# Fitting an antibody to a LuxR-type helix-turn-helix domain

A protein surface that mixes nonpolar and charged side chains poses a double problem: a binder must cover the greasy parts without leaving a charge or backbone group stranded away from water. Here that surface belonged to an HTH luxR-type domain-containing protein from Bacillaceae, with helices presenting isoleucines, valines and a lysine. The binder was an antibody Fv.

Target sequence: MITLTPKEQEVLQRIAEDKTNNDISEELGISKRTVEHHISSIIRKLNVDSRVGAVVIAIKIGLLHI

Starting antibody: VH: QVQLQESGPGLVKPSETLSLTCTVSGGSILNLLYDWGWIRQPPGKGLEWIGSILSDIAAHYNPSLKSRVTISVDTSKNQFSLKMNSMTAADTAVYYCARFEFKVKLGKKGSLIVYADYWGQGTLVTVSS VL: QSALTQPPSVSGAPGQRVAISCTGSSANIGDGSYVHWYQQLPRTAPKLLIYGANKRPSGVPDRFSGSQSGTSASLVITGLQPEDEADYFCQSYDQGSQPSVFGTGTKVTVL

In silico complex, binder last:
């Protein structure tokens, strides 16, 4: 079972909107390093190689809607 | 080059279960970039998507068929399979297996790009009364 | 459930231009989902012809072109050749019912 934290979900949604790590950092009020950490965790949890790949898989398994 | 080959019986009796297998060569069914699925075509008619599976993780089915369709994988043989219960004469068709590309175009208004880039040769399944 | 609507047939003489329409709804083409096209030669499996509305896979001649706008898409064949005689199907993602919905199909006849 694949589960994302609430913050990981917020980060992933903004990746799907094609936002930069800086944009995400500003919108969520967290550091860019923290954004990178969330992205790395998402990539690992979804077993993909990239942030775009994470969006694709999340849509396919129903974790994300666009 | 990825190649797909359907196998299974060409004749099924009414009310019985169709079981088809697609053997994939030139690529792994565990590759998360692709979905693997089934499409059918009644003789002289159009194409109908049956369903597809992402690796061994998630399957999606045509709502009109969902109650009687199961798609599964056999990772050791690099194969995926279709089972369809309660076959009737209306299910007589050529059955294709296919690989689906699933891409996303990111943006505020994102777009999905989902299409079948490789197809098997197809296998005719006749449901005899 | 909802198929994309295509004309049942179109025809043209060699060298002419034919166009095939594909009409959907706000739940598929009209929601920004891209239209794809397949060519099915007699007694063969369908083959990807156009993807992403207007992109050609390697090996597909440039006389095949696609476009989409609103709730509709179009496949255009210029310089029609005898080997283009086939069935053509459009396909799109449909948010309301299924990730892959096909058009009703169009038979192209070369006169």
């Amino acid at each position: 079972m694949i589960t994302l934290t609430p913050k990981e979900q917020e980060v992933l949604q903004r990746i799907a909107e094609d936002k930069t790590n800086n944009d995400i950092s500003e919108e969520l009020g967290i550091s860019k390093r923290t954004v990178e950490h969330h992205i790395s965790s998402i990539i690992r949890k979804l077993n993909v190689d990239s942030r775009v790949g994470a969006v694709v898989i999340a849509i396919k398994i129903g974790l994300l809607h666009i | 080059q990825v190649q797909l080959q359907e196998s299974g019986p060409g004749l099924v009796k009414p009310s019985e279960t169709l079981s088809l297998t697609c053997t994939v060569s030139g690529g792994s069914i565990l590759n998360l970039l692709y979905d693997w699925g089934w499409i059918r075509q009644p003789p002289g008619k159009g194409l109908e998507w049956i369903g597809s599976i992402l690796s061994d993780i998630a399957a999606h089915y045509n709502p009109s068929l969902k109650s009687r369709v199961t798609i599964s994988v056999d990772t050791s043989k690099n194969q995926f399979s279709l089972k369809m219960n309660s076959m009737t004469a209306a299910d007589t068709a050529v059955y294709y297996c296919a690989r689906f590309e699933f891409k996303v175009k990111l943006g505020k208004k994102g777009s999905l790009i989902v299409y079948a880039d490789y197809w098997g040769q197809g296998t005719l399944v006749t449901v005899s009364s | 459930q909802s198929a994309l609507t295509q004309p049942p047939s179109v025809s043209g003489a060699p060298g002419q231009r034919v166009a095939i329409s594909c009409t959907g709804s706000s739940a598929n083409i009209g929601d920004g989902s891209y239209v794809h096209w397949y060519q099915q030669l007699p007694r063969t499996a369908p083959k990807l012809l156009i993807y992403g509305a207007n992109k050609r896979p390697s090996g597909v001649p440039d006389r095949f072109s696609g476009s989409q706008s609103g709730t509709s898409a179009s496949l255009v064949i210029t310089g029609l050749q005898p080997e283009d005689e086939a069935d053509y199907f459009c396909q799109s993602y449909d948010q309301g019912s299924q990730p892959s919905v096909f058009g009703t199909g169009t038979k192209v006849t070369v006169l």

All complexes were computer models, so every binding outcome is a prediction rather than a measurement. Numbering runs sequentially along each chain, and antibody residues are labelled heavy or light. Each variant was built on and compared with the baseline, the best design up to that point.

## The glycines of CDR-H3

The heavy Gly107 to Arg variant was predicted to be far less able to bind the target. The glycine had made a backbone-to-backbone hydrogen bond with target Ala16, whereas the variant had no reliable placement. So close an approach may leave little room for a side chain.

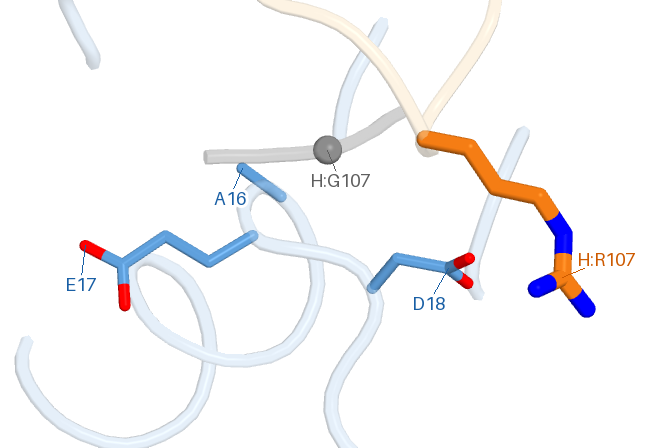
Heavy Gly107 to Arg, overlaid on the earlier pose near target Ala16, Glu17 and Asp18, with the old residue gray, the new one orange and the target blue. In every panel, a dashed line is a polar contact in that particular model; a bond that most other predictions lack is treated as absent in the text.

Heavy Gly107 to Ser was a large predicted loss for binding. Even this small side chain left the complex uncertain, suggesting that the bond to target Ala16 depended on glycine's minimal size or unusual backbone freedom.

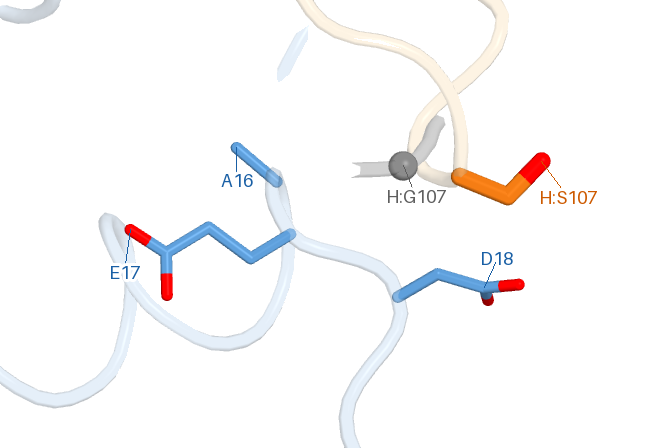
Heavy Gly107 to Ser, overlaid on the earlier pose beside target Ala16, Glu17 and Asp18.

The heavy Gly110 to Arg form performed far worse than the baseline in the models. Glycine had only grazed target Ile66, and the variant found no convincing fit. A long, charged side chain probably suited this nonpolar neighbor poorly.

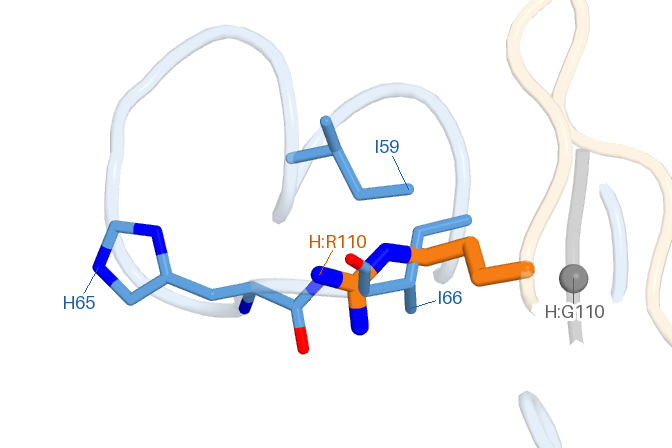
Heavy Gly110 to Arg, overlaid on the earlier pose near target Ile59, His65 and Ile66.

## CDR-H1 and the target backbone at Leu46

The binder was next altered by heavy Leu32 to Arg, heavy Ser111 to Val and light Gln98 to Arg. Its predicted grip tightened greatly, and all three mutations entered the baseline. Heavy Leu32 had offered a backbone hydrogen bond to target Lys60. Arginine instead hydrogen-bonded to the backbone of target Leu46 and lay against Ile57, a plausible use of its polar tip and nonpolar stem.

Heavy position 111 still only brushed target Ile66, light position 98 still made no lasting contact, and heavy Asp35 stopped packing against target Lys60. Heavy Arg32 offered the most visible explanation, but its contribution was not isolated.

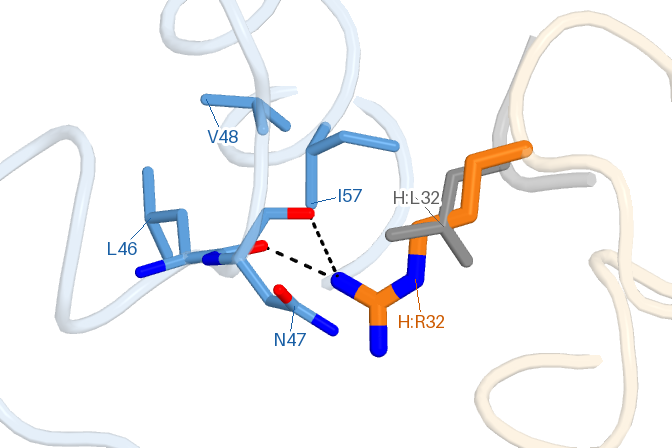
Heavy Leu32 to Arg beside target Leu46, Asn47, Val48 and Ile57.

With heavy Arg32 to Lys, Ile57 to Gly and Leu112 to Val, the modelled complex formed far less readily and had no dependable geometry. Lysine may not have reproduced arginine's bond to target Leu46. However, the other mutations also trimmed side chains that had skimmed target Ile61 and rested on Ile59 and Ile66, respectively.

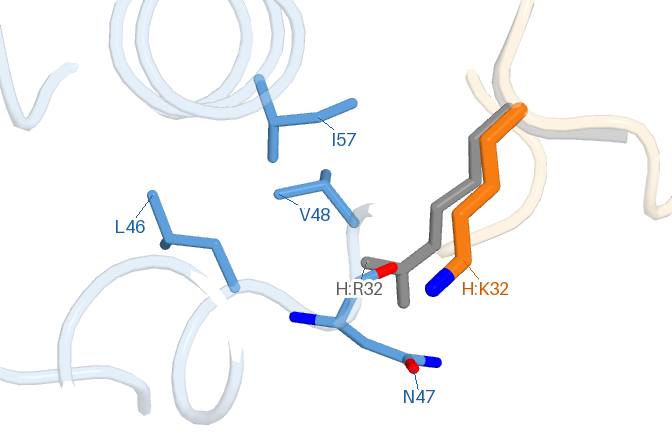
Heavy Arg32 to Lys, overlaid on the earlier pose near target Leu46, Asn47, Val48 and Ile57.

## The Ala16 patch and Lys60

The effect of heavy Leu106 to Asp on predicted binding was a large reduction. Leucine had covered target Ala16, Asp18 and Val55, and no clear arrangement emerged without it. Aspartate would put a negative charge beside target Asp18 while withdrawing nonpolar cover.

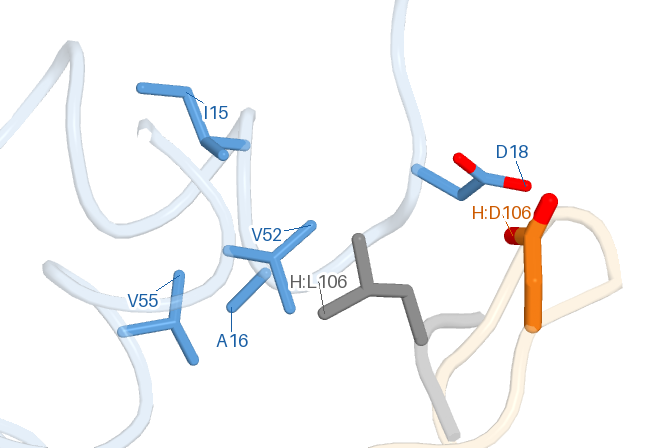
Heavy Leu106 to Asp, overlaid on the earlier pose among target Ile15, Ala16, Asp18, Val52 and Val55.

The variant combining heavy Tyr34 to Met and Asp35 to Asn was expected to be far less able to bind, and could not be placed with confidence. Tyrosine had scarcely reached target Lys60, but aspartate had formed a salt bridge with it. Losing that charge pair was the likelier cause, though neither mutation was tested alone.

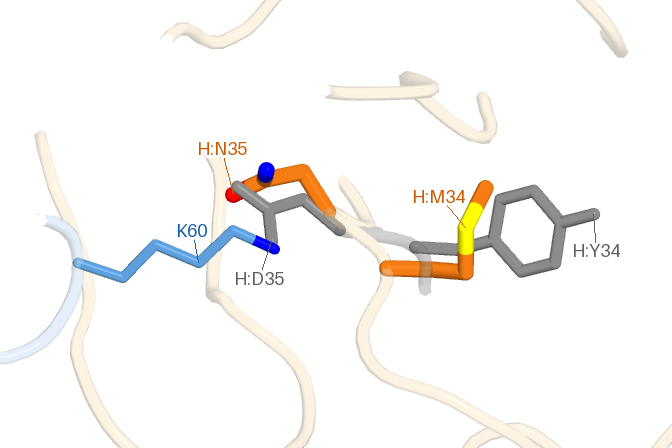
Heavy Tyr34 to Met and Asp35 to Asn, overlaid on the earlier pose at target Lys60.

Together, heavy Leu54 to Ser, Leu106 to Ile and Leu112 to Pro were a large computed loss. The leucines had lain against target Lys60, the Ala16 patch, and Ile59 and Ile66, respectively. The binding mode became uncertain, perhaps because several nonpolar contacts were disturbed at once.

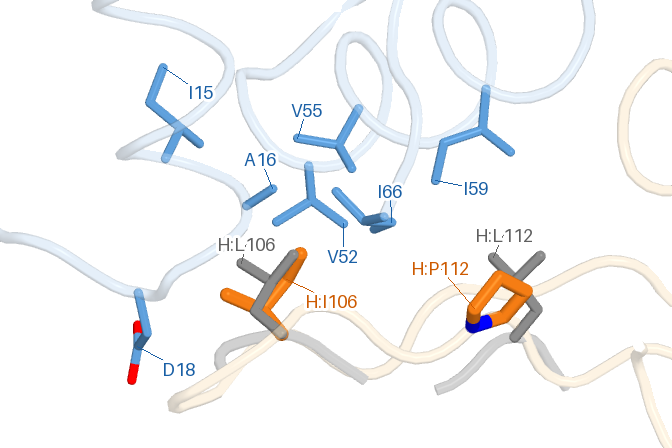
Heavy Leu106 to Ile and Leu112 to Pro near target Ala16, Asp18, Val55, Ile59 and Ile66.

The form carrying heavy His60 to Tyr, Leu106 to Lys and Leu112 to Tyr was predicted to perform far below the baseline, with no trustworthy placement. Histidine had hydrogen-bonded to the backbone of target Lys60. Larger rings may have crowded their sites, and lysine brought charge to a largely nonpolar patch, but these effects could not be separated.

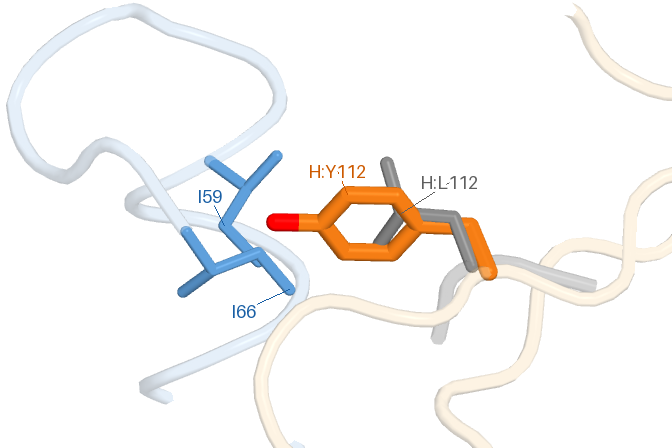
Heavy Leu112 to Tyr, overlaid on the earlier pose beside target Ile59 and Ile66.

Heavy His60 to Asp with Gly107 to Arg greatly loosened the modelled grip, leaving the pose unresolved. The original residues had bonded to the target backbone at Lys60 and Ala16. Since the arginine alone had been damaging, this said little about the aspartate.

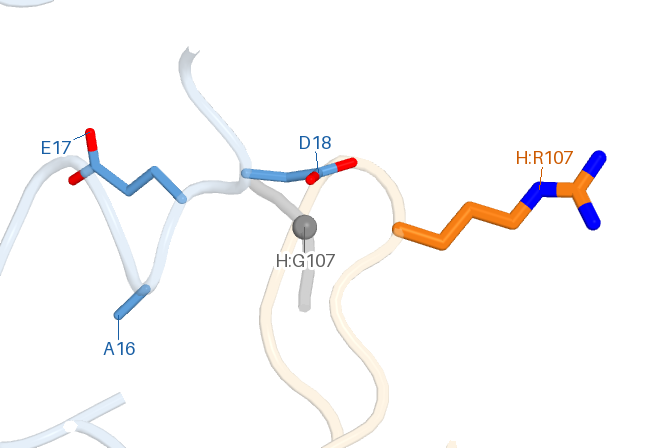
Heavy Gly107 to Arg near target Ala16, Glu17 and Asp18.

## The nonpolar face from Val55 to Ile66

With heavy Gly110 to Ala and Leu112 to Ala, the complex was predicted to form more readily, and both mutations were carried forward. The new methyl group at heavy position 110 settled against target Ile66. Heavy position 112 gave up target Ile59 and kept only a glancing contact with Ile66, while heavy Val104 gained contact with Ile59. The pair may have let the loop seat more comfortably.

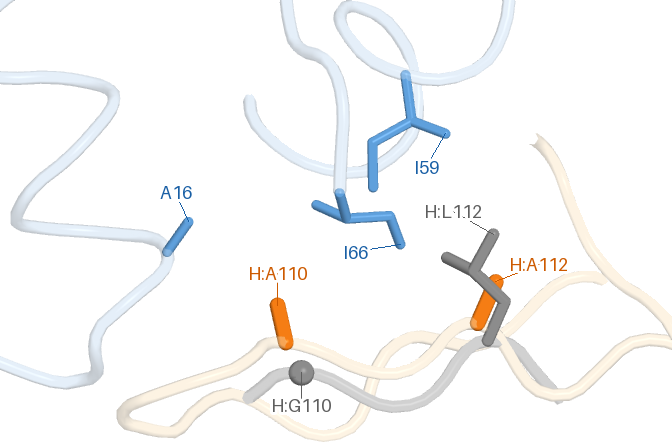
Heavy Gly110 to Ala and Leu112 to Ala near target Ala16, Ile59 and Ile66.

The computed effect of heavy Leu54 to Phe, Val104 to Ile and Leu106 to Pro was roughly neutral, so the baseline stood. Phenylalanine extended from target Lys60 to Ile57 and Ile61, isoleucine added target Val55, and heavy Ile57 gained contact with target Ile61. Proline kept target Asp18 but traded Ala16 and Val55 for Val52. Gains and losses may have cancelled.

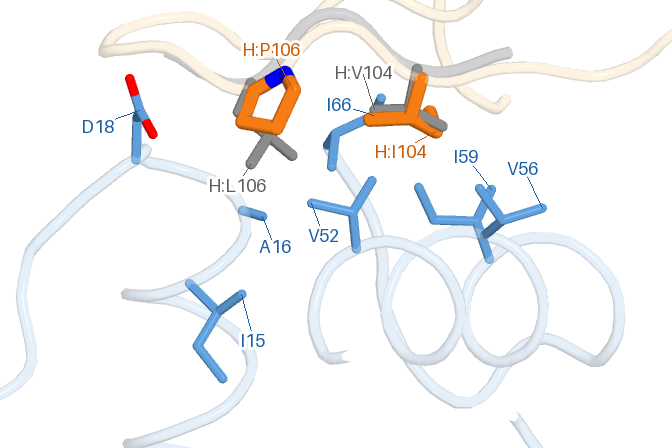
Heavy Leu106 to Pro and Val104 to Ile among target Ala16, Asp18, Val52, Val56 and Ile59.

The heavy Leu54 to Trp, Phe102 to Trp and Val104 to Leu variant was predicted to be much less able to bind. Heavy Trp54 added target Ile57 and Ile61, heavy Trp102 retained Val56, Ile59 and Lys60, and heavy Leu104 added Val55. Yet heavy Arg32 lost a backbone hydrogen bond it had been making to target Lys60, and heavy Leu106 left target Val55. The added bulk may have displaced neighboring contacts.

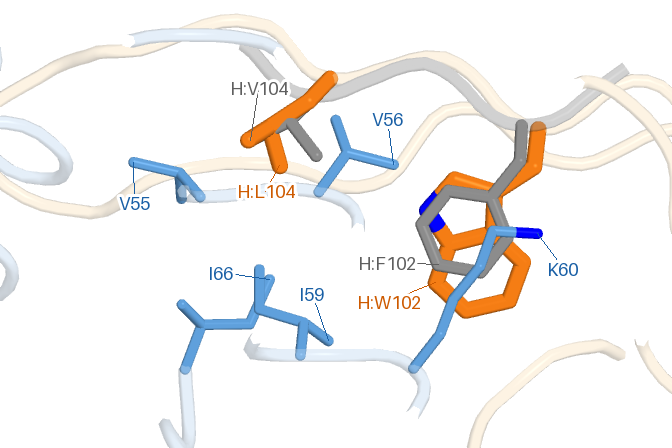
Heavy Val104 to Leu and Phe102 to Trp against target Val55, Val56, Ile59, Lys60 and Ile66.

Heavy Phe102 to Trp with Ala110 to Ile was a predicted loss for binding. Tryptophan kept phenylalanine's partners, and isoleucine reached target Ala16 as well as Ile66, but heavy Val104 came away from target Ile59. Crowding was again plausible, from either mutation.

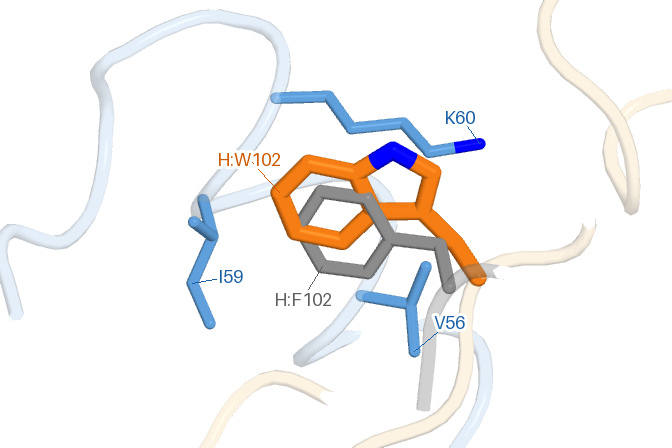
Heavy Phe102 to Trp against target Val56, Ile59 and Lys60.

## The loops around Lys60 and Ile66

The form with heavy Arg32 to Pro, heavy Leu54 to Arg and light Gln95 to Lys performed far worse in the models and had no well-defined pose. Proline could not supply arginine's side-chain bond to target Leu46. The other mutations placed positive charges where leucine had met target Lys60 and glutamine had met Ile66, both potentially unfavorable.

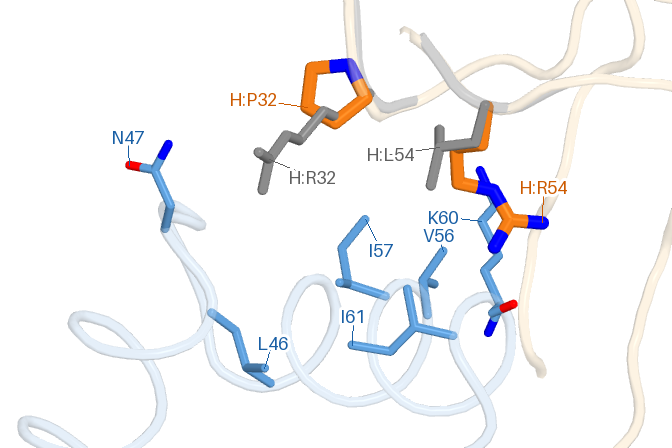
Heavy Leu54 to Arg and Arg32 to Pro, overlaid on the earlier pose near target Leu46, Ile57, Lys60 and Ile61.

Heavy Leu33 to Ile, heavy His60 to Asn and light Gln95 to Asn left the predicted grip about as it was, and were not retained. Both heavy positions went from marginal contact with target Lys60 to hydrogen bonding with it. Heavy Asp35 and Ala58 gained packing against target Lys60 and Ile61, respectively. The shorter light Asn95 largely withdrew from target Ile66, possibly offsetting these additions.

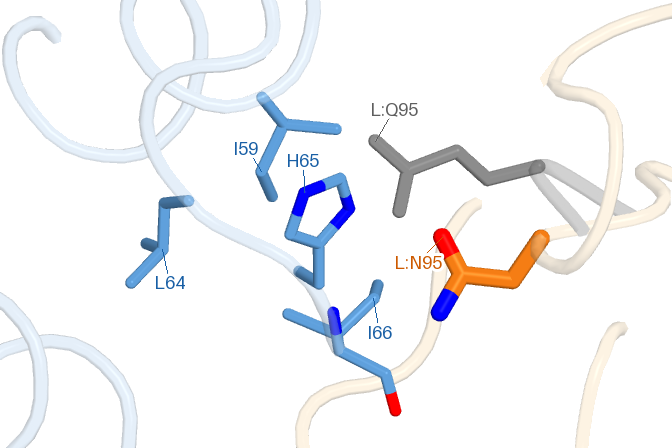
Light Gln95 to Asn near target Ile59, Leu64, His65 and Ile66.

With heavy Val104 to Met and Val111 to Trp, the modelled complex formed far less readily and its arrangement was doubtful. The first valine had sat on target Val56 and Ile59, while the second had just reached Ile66. Either larger side chain could have upset the loop's fit.

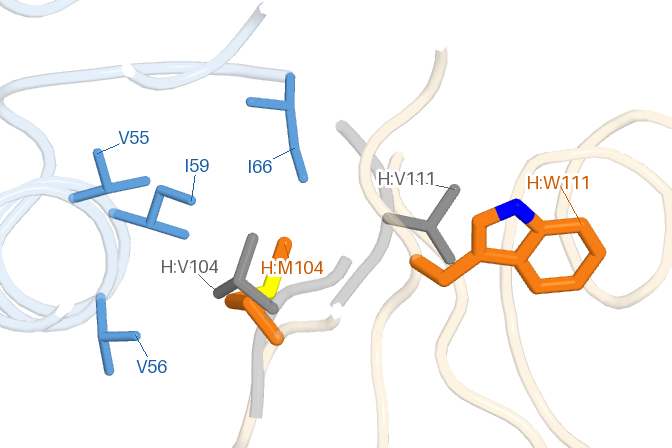
Heavy Val104 to Met and Val111 to Trp, overlaid on the earlier pose near target Val55, Val56, Ile59 and Ile66.

The effect of heavy Leu54 to Phe alone was a predicted improvement, and it joined the baseline. Leucine had rested on target Lys60, whereas the ring also covered Ile57 and Ile61, probably burying more nonpolar surface. This suggested that heavy Ile104 and Pro106, taken together, had earlier masked its benefit.

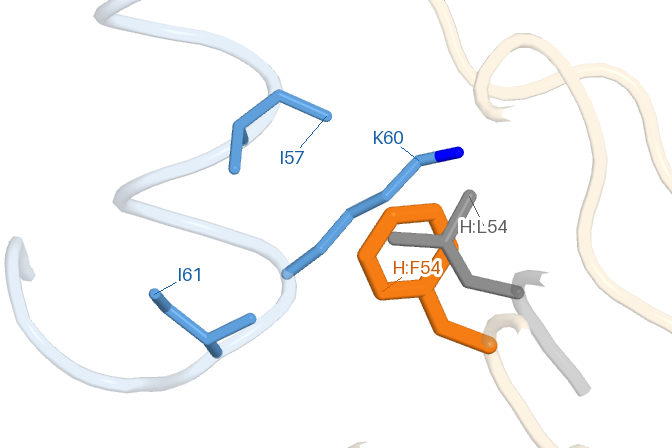
Heavy Leu54 to Phe against target Ile57, Lys60 and Ile61.

## What this target wants

That variant was the best overall, with a confidently modelled interface and far better predicted binding than the start. It carried heavy Arg32, Phe54, Ala110, Val111 and Ala112, plus light Arg98.

Final antibody: VH: QVQLQESGPGLVKPSETLSLTCTVSGGSILNRLYDWGWIRQPPGKGLEWIGSIFSDIAAHYNPSLKSRVTISVDTSKNQFSLKMNSMTAADTAVYYCARFEFKVKLGKKAVAIVYADYWGQGTLVTVSS VL: QSALTQPPSVSGAPGQRVAISCTGSSANIGDGSYVHWYQQLPRTAPKLLIYGANKRPSGVPDRFSGSQSGTSASLVITGLQPEDEADYFCQSYDQGSRPSVFGTGTKVTVL

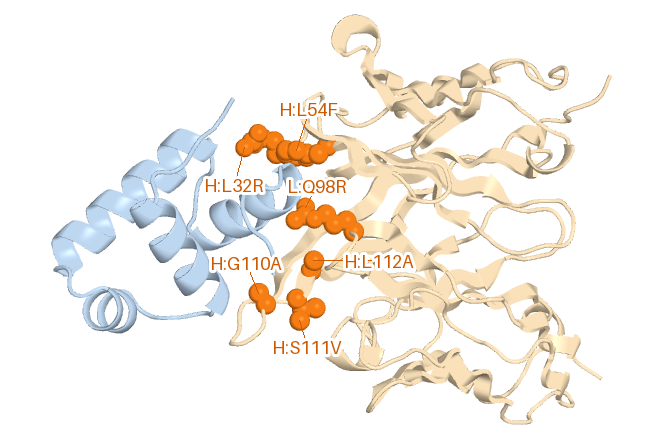
The final complex, with the target pale blue, the binder pale orange and the side chains changed from the start as orange spheres.

The predictions favored an interface carried by the heavy chain and centered on target Lys60. Heavy Asp35 supplied the opposite charge, heavy His60 bonded to the lysine's backbone, and heavy Phe54 covered it along with target Ile57 and Ile61. Heavy Arg32 reached the target backbone at Leu46.

In heavy CDR-H3, the models favored closely fitted nonpolar residues: Phe102 and Val104 over target Val56, Ile59 and Lys60, Leu106 on the Ala16 patch, Gly107 against the target backbone, and small alanines at 110 and 112. They disfavored replacing Gly107, or putting aspartate at 106 or arginine at 110. Combinations that neutralized heavy Asp35 or introduced tryptophan also fared poorly, so extra contact was no guarantee of better predicted binding.